# Mutating a nanobody against 8-oxo-dGTP diphosphatase

The target is 8-oxo-dGTP diphosphatase from unclassified Rickettsiales.

Target sequence: MNVAAAILIYNDKILGFKRKPSKNKYTSCKYEFPGGKVKKNEKIQDTLRREIKEELDLDLGKTTLFFQNDYTYPEFSVSLHFYISRLNKLNFSLKEHIEFKTLEVKDLRTVDWLLADYPVIKYIEGNTSLLKELI

Starting nanobody, numbered sequentially along the chain: QVQLVESGGGLVQAGGSLRLSCAASRSVSRIWVQGWYRQAPGKQRELVADIYSNGVTVYADSVKGRFTIARDNAKNTAYLQMNSLKPEDTAVYYCNALYMDDEPEDLWGQGTQVTVSS

Backbone model:
């Protein structure tokens, strides 16, 4: 299964989005980078734009592949494709999430992320210079 | 419980080389990132190099081109080849791994002294 996710940057801070409560202990109330499953015959960047529009009512500008990794849950495996995109303003709507935060890199570990996002969190922490160059 | 077993290090003259080793105490598939941080006296711990399970590597700017990280996935062992060593590389080098079961956990080795004499 392939997933596209957006690392949204605003004023050099990283946006995290808190998921709604649910019965799934792995996802309930965890922070995430918004995105979703790639549909059959859909290009990954088209998935990204569709999911972000659905979840945030936001039209993304330029997107750049930043990081990719695989993660295995007990029931399935996922290939995660993280794209970075800069926002000039916070003019989106939370259509599926209950809150968002703008976080400095040093503060990323102050919230609980989806487990599958921790490799990219560690990648961000180790690549702050590259992150600034790409945005 | 997974532990990181470190080896290598020591005293070397400037321009010399050292190779650090970091092995997981048992073979596990839940180590997603493995690498080294270092801490010199009076300074904060800083990332030196990481290697990800997908083969991506990250290096601090100060070591790019001189240090090479690699991993033997069958042995859950990472290696840091340190070439063209400088006195500024003198530090305690800590192996680190991102281990993920139900929760993320940073595993740390006990540290290995690297001393580069001028």
């Amino acid at each position: 299964m392939n997933v596209a996710a957006a690392i949204l940057i605003y004023n050099d801070k990283i946006l995290g989005f808190k998921r709604k409560p649910s019965k799934n202990k792995y996802t309930s109330c965890k922070y995430e980078f918004p995105g979703g499953k790639v549909k059959k015959n859909e290009k990954i960047q088209d998935t990204l734009r569709r999911e972000i529009k659905e979840e945030l009512d936001l039209d993304l500008g330029k997107t750049t592949l930043f990081f990719q990794n695989d993660y295995t849950y007990p029931e399935f495996s996922v290939s995660l494709h993280f794209y970075i995109s800069r926002l000039n303003k916070l003019n989106f709507s939370l259509k599926e999430h209950i809150e968002f935060k703008t976080l400095e890199v040093k503060d990323l570990r102050t919230v609980d992320w989806l487990l599958a996002d921790y490799p990219v969190i560690k990648y961000i922490e180790g690549n702050t210079s590259l992150l600034k160059e790409l945005i | 419980q997974v532990q990181l077993v470190e080896s290598g290090g020591g005293l070397v003259q400037a321009g010399g080389s050292l190779r650090l080793s970091c092995a997981a105490s048992r073979s596990v598939s839940r180590i997603w990132v493995q690498g080294w941080y270092r801490q010199a006296p009076g300074k904060q711990r800083e990332l030196v190099a990481d290697i990800y399970s997908n083969g991506v590597t990250v290096y601090a700017d100060s070591v790019k081109g001189r240090f090479t990280i690699a991993r033997d996935n069958a042995k859950n062992t990472a290696y840091l080849q340190m070439n063209s060593l400088k006195p500024e590389d003198t530090a305690v080098y800590y192996c680190n791994a991102l281990y993920m079961d139900d929760e993320p956990e940073d595993l740390w080795g006990q540290g290995t002294q690297v001393t580069v004499s001028s």

All structures and effects on binding are computed predictions, with no experimental measurements behind them.

## L98W

L98, in the nanobody's CDR3, rests against target residues Y118, P119 and K122. Replacing it with tryptophan is computed to be strongly unfavorable relative to the starting design. The model cannot place the mutant reliably, so its contacts are unknown. The indole may be too large for the space that leucine fills beside this target helix.

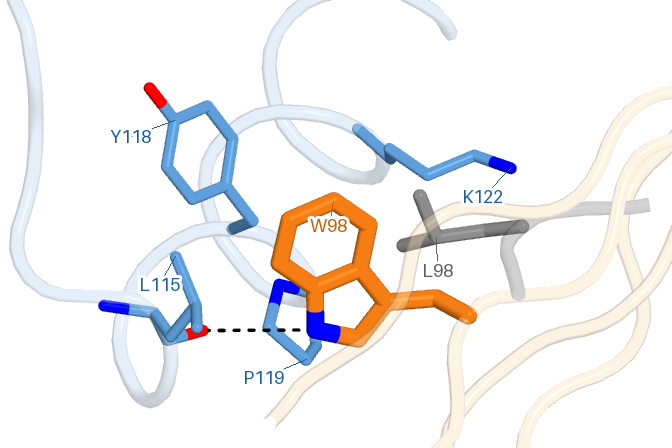
L98W, with the old side chain in gray, the new one in orange, and target L115, Y118, P119 and K122 in blue. Throughout, dashed lines are the polar contacts of just the one model drawn; the text goes by what most predictions agree on, which may be fewer bonds.

## L98F

Phenylalanine now replaces the same leucine beside target Y118, P119 and K122. This mutant comes out far behind in the prediction, with no dependable binding geometry. Taken together, the two aromatic mutations suggest that the site suits a compact, branched side chain better than a broad ring.

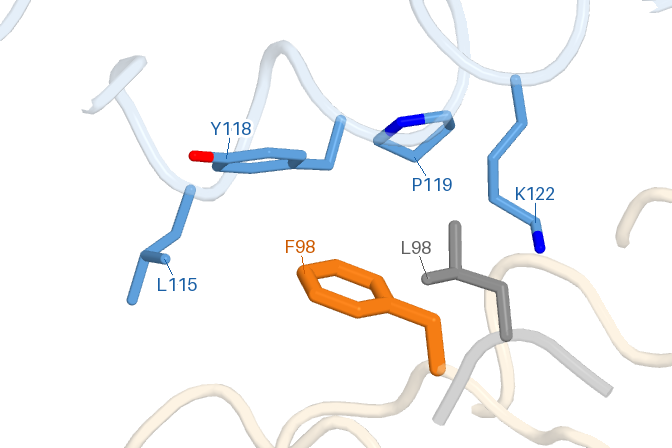
L98F beside target L115, Y118, P119 and K122.

## P104I

P104 in CDR3, which lies against target L115 and Y118, becomes isoleucine. The modelled interface deteriorates sharply, and the nanobody's position becomes uncertain. Both residues are nonpolar, but proline also restricts the backbone, so it may help hold the loop in shape.

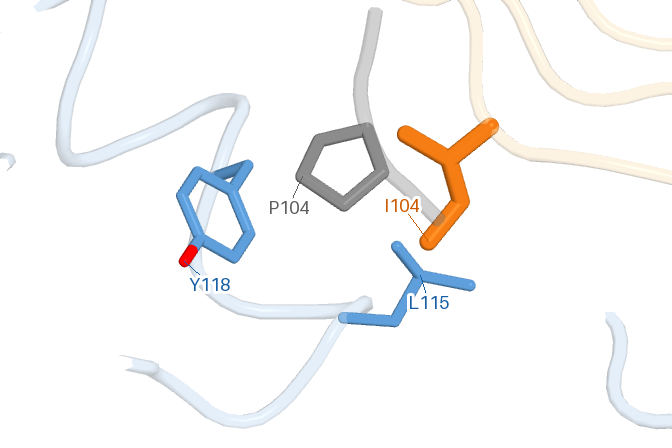
P104I, overlaid on the starting pose, with target L115 and Y118.

## W32R

In CDR1, W32 contacts D70 and Y71 on a target strand and P119 on a target helix. With arginine here, the nanobody is much less likely to bind, by the model. No reliable complex emerges. Although arginine could in principle pair with target D70, a flexible, charged chain is probably a poor substitute for a ring against target Y71 and P119.

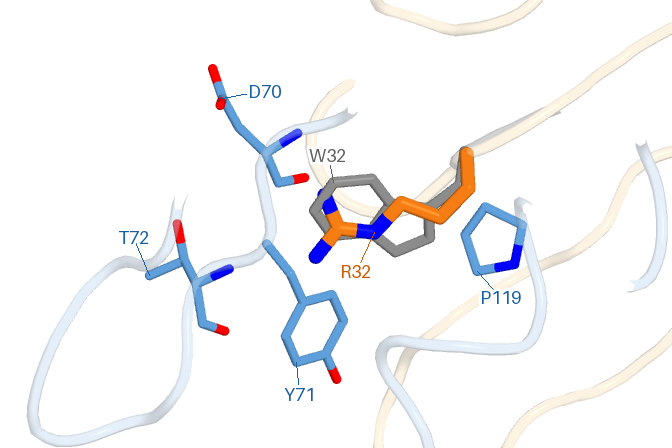
W32R, overlaid on the starting pose, with target D70, Y71, T72 and P119.

## N96E

N96 in CDR3 forms a hydrogen bond with target K122, and mutation to glutamate adds length and a negative charge. The mutant comes out behind in the prediction. Its placement is too uncertain to show whether a salt bridge forms. The longer side chain may fit poorly, or burying its charge may cost more than pairing with lysine returns.

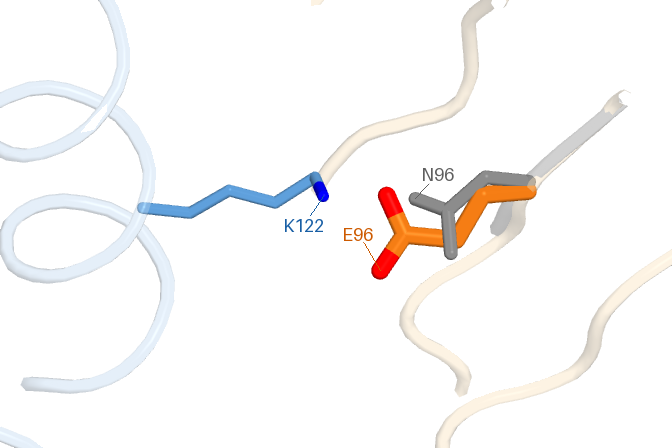
N96E, overlaid on the starting pose, with target K122.

## M100V + D106Q

Two CDR3 residues change together: M100, which touches target Y71, L115, Y118 and P119, and D106, which forms a salt bridge with target R109. The pair is computed to be highly unfavorable, and the new contacts cannot be assigned. Valine has less reach than methionine and glutamine lacks the charge for a salt bridge, but this mutant cannot separate the two effects.

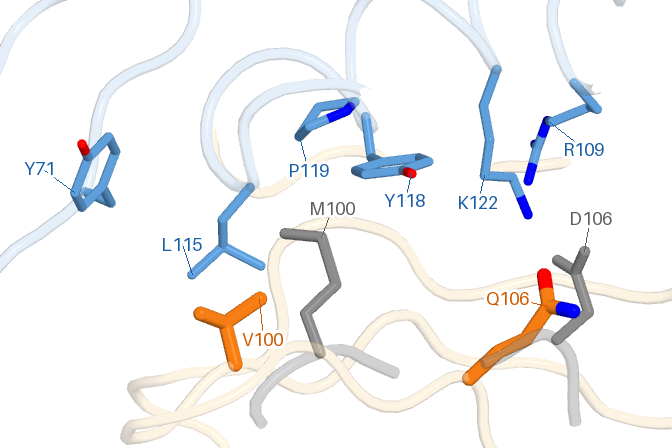
M100V + D106Q with target Y71, R109, L115, Y118, P119 and K122.

## Y52M

Y52 in CDR2 sits against target F67 and Y123 and makes a hydrogen bond to the backbone of the latter. When methionine takes its place, the modelled interface deteriorates severely, leaving no well-defined arrangement. Methionine is hydrophobic but has neither the ring nor the hydroxyl, and either loss could matter.

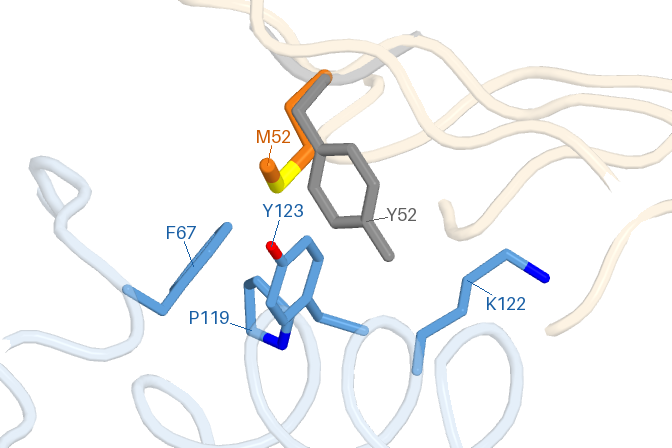
Y52M, overlaid on the starting pose, with target F67, P119, K122 and Y123.

## V56S

Serine replaces V56, a CDR2 residue that leans on target Y123. By the model, this mutant is less likely to bind than the running best, which is still the starting design. Its docking is uncertain, but a small polar side chain would plausibly cover the target ring less well than valine.

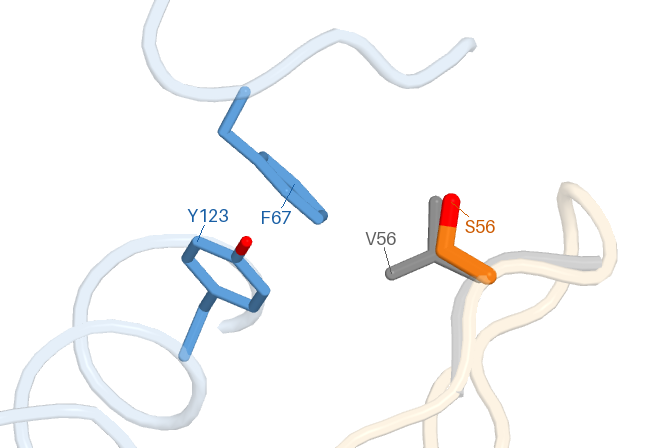
V56S, overlaid on the starting pose, with target F67 and Y123.

## R30T + E103F

R30 in CDR1 forms a hydrogen bond with the backbone of target T72, while E103 in CDR3 only grazes target L115. With threonine and phenylalanine in their respective places, the mutant comes out far behind in the prediction. The model offers no trustworthy contacts. Threonine may be too short to reach the target backbone, or phenylalanine may be ill suited to the edge of the interface; neither mutation can be singled out.

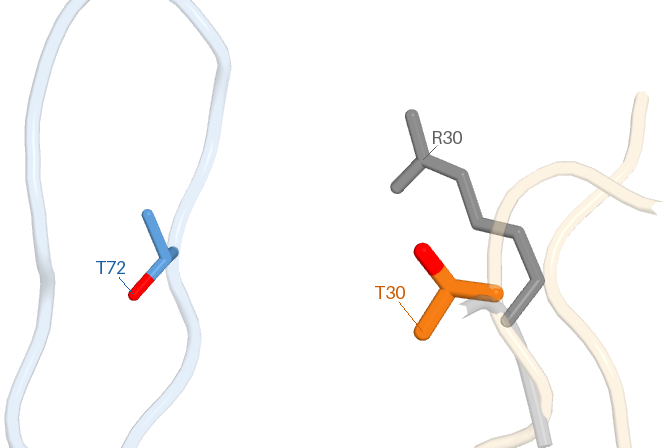
The R30T mutation with target T72.

## V56A

Alanine trims two methyl groups from V56, the CDR2 contact with target Y123. The mutation is computed to be unfavorable, and the binding geometry is unresolved. Since alanine and serine both fall short, lost nonpolar bulk is a likelier explanation than the polarity of serine alone.

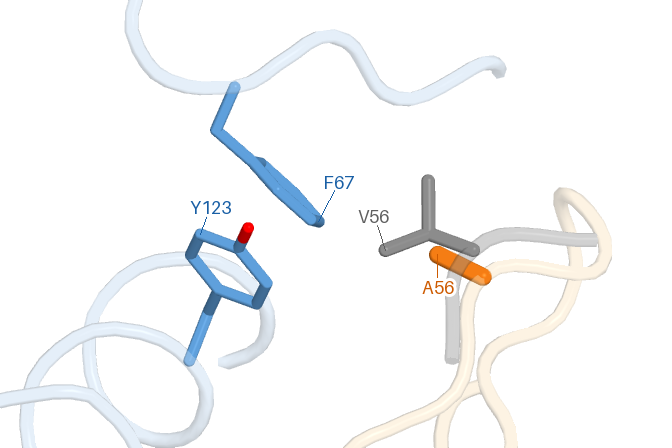
V56A beside target F67 and Y123.

## E103L

E103, with its marginal contact to target L115, now changes on its own, to leucine. The resulting nanobody is far less likely to bind, by the model, and cannot be positioned with confidence. So slight an original contact does not explain so large an effect. One possibility is that this part of CDR3 needs a polar side chain facing the solvent.

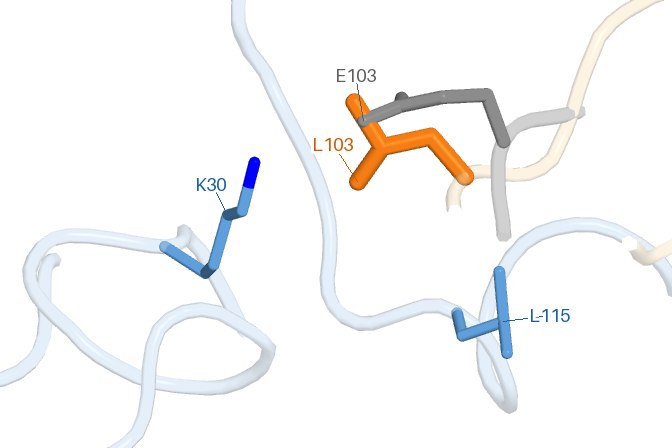
E103L with target K30 and L115.

## D50G + Y52W

In CDR2, glycine replaces D50, which just brushes target K122, and tryptophan replaces Y52, the partner of target F67 and Y123. The modelled interface deteriorates greatly, with no convincing placement of the nanobody. Tryptophan may not reproduce the fit and hydrogen bond of tyrosine, and glycine may loosen the backbone, but their separate contributions are unknown.

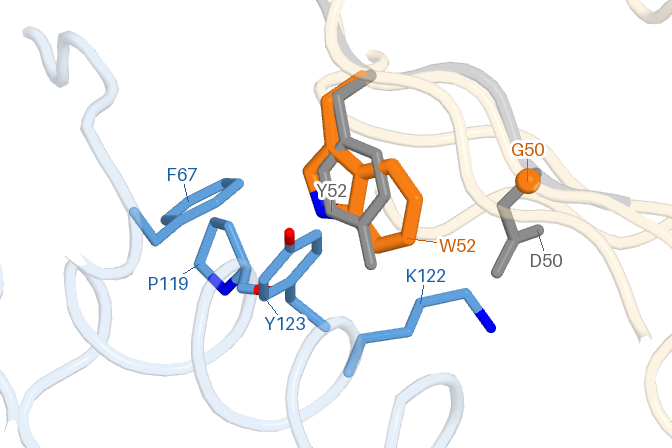
D50G + Y52W, overlaid on the starting pose, with target F67, P119, K122 and Y123.

## Y52H

Histidine puts a smaller, more polar ring where Y52 meets target F67 and Y123. This mutation is computed to be very unfavorable, and its contacts remain undetermined. The three replacements at this position suggest that the site favors the particular combination of ring size and hydroxyl reach found in tyrosine.

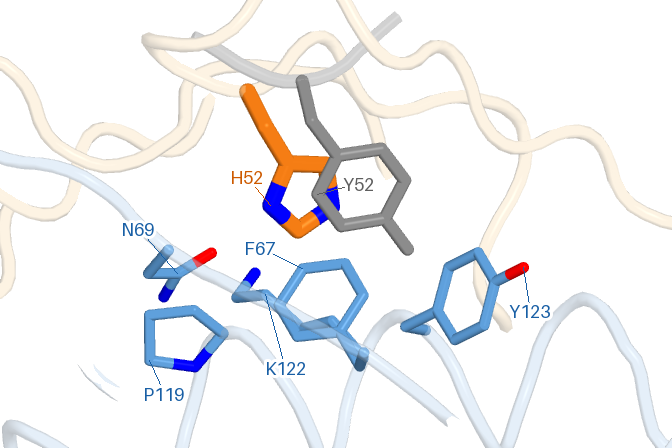
Y52H among target F67, N69, P119, K122 and Y123.

## W32Y

Tyrosine replaces W32, the CDR1 residue lying against target D70, Y71 and P119. The mutant comes out far ahead of the starting design in the prediction and becomes the running best.

Y32 keeps the contacts with target Y71 and P119 but gives up the one with D70. Set beside W32R, this suggests that the site favors an aromatic residue and accommodates a single ring more easily than an indole. No new contact accounts for the size of the gain.

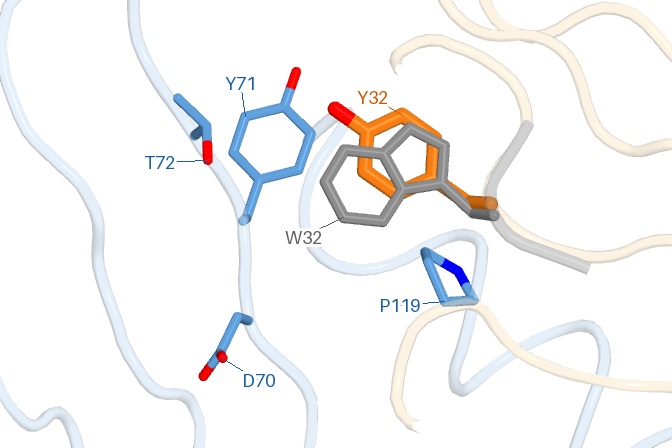
W32Y with target D70, Y71, T72 and P119.

## M100V + E103R

With W32Y carried forward, valine replaces M100, which spans target Y71, L115, Y118 and P119, and arginine replaces E103 at the fringe of target L115. The modelled interface improves, making this mutant the running best.

V100 retains only target Y71 and L115 as partners, and R103 still makes just a glancing contact with L115. Elsewhere, nanobody Y52 gains a hydrogen bond to the backbone of target K122, which may reflect a small shift in how the nanobody sits. Neither mutation can take the credit alone. Valine is evidently acceptable here, which casts suspicion on D106Q in the earlier pair, although that mutant also lacked Y32 and R103.

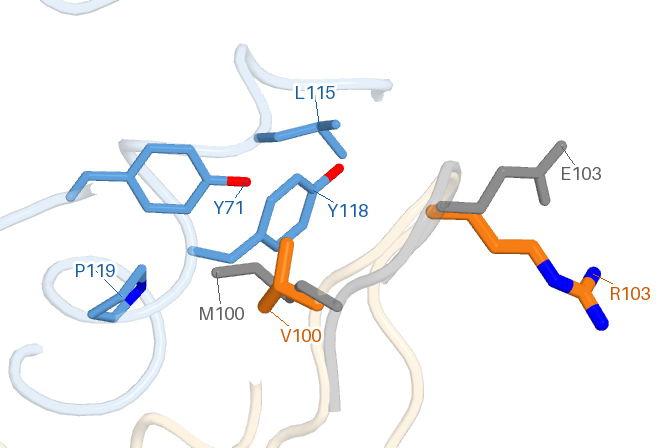
M100V + E103R with target Y71, L115, Y118 and P119.

## W32Y + M100V + E103R

The best design overall carries these three mutations. By the model, it is much more likely to bind than the starting nanobody, and its interface is predicted with confidence.

Final sequence: QVQLVESGGGLVQAGGSLRLSCAASRSVSRIYVQGWYRQAPGKQRELVADIYSNGVTVYADSVKGRFTIARDNAKNTAYLQMNSLKPEDTAVYYCNALYVDDRPEDLWGQGTQVTVSS

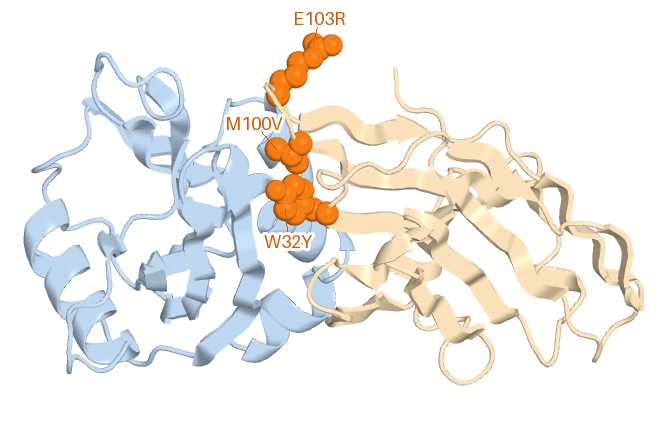
The final complex, with the target in pale blue, the nanobody in pale orange and the mutated side chains as orange spheres.

## What the target wants from a binder

The predictions favor closely fitted side chains over the target's helical residues L115, Y118, P119 and Y123 and its strand residues F67 and Y71. On the nanobody, tyrosine is the preferred residue among those tried at both 32 and 52. Leucine is favored at 98, valine at 56 and proline at 104, while valine serves at 100 in the company of Y32 and R103.

Polar contacts center on target K122. In the final model it forms hydrogen bonds with nanobody Y37 in the framework, with N96 and, through its backbone, with Y52. Nanobody D106 makes salt bridges to both target K122 and R109, and nanobody R30 and N54 bond to the target backbone at T72 and Q68, respectively. Keeping R30 and D106 appears prudent, though neither is mutated alone. Nanobody V33 and V58 add packing but, like Y37 and N54, remain untested.

The predictions argue against aromatic rings at nanobody position 98, smaller residues at 56, arginine at 32 and glutamate at 96. They also disfavor a hydrophobic residue at 103, where a charged side chain of either sign appears acceptable even though it hardly meets the target.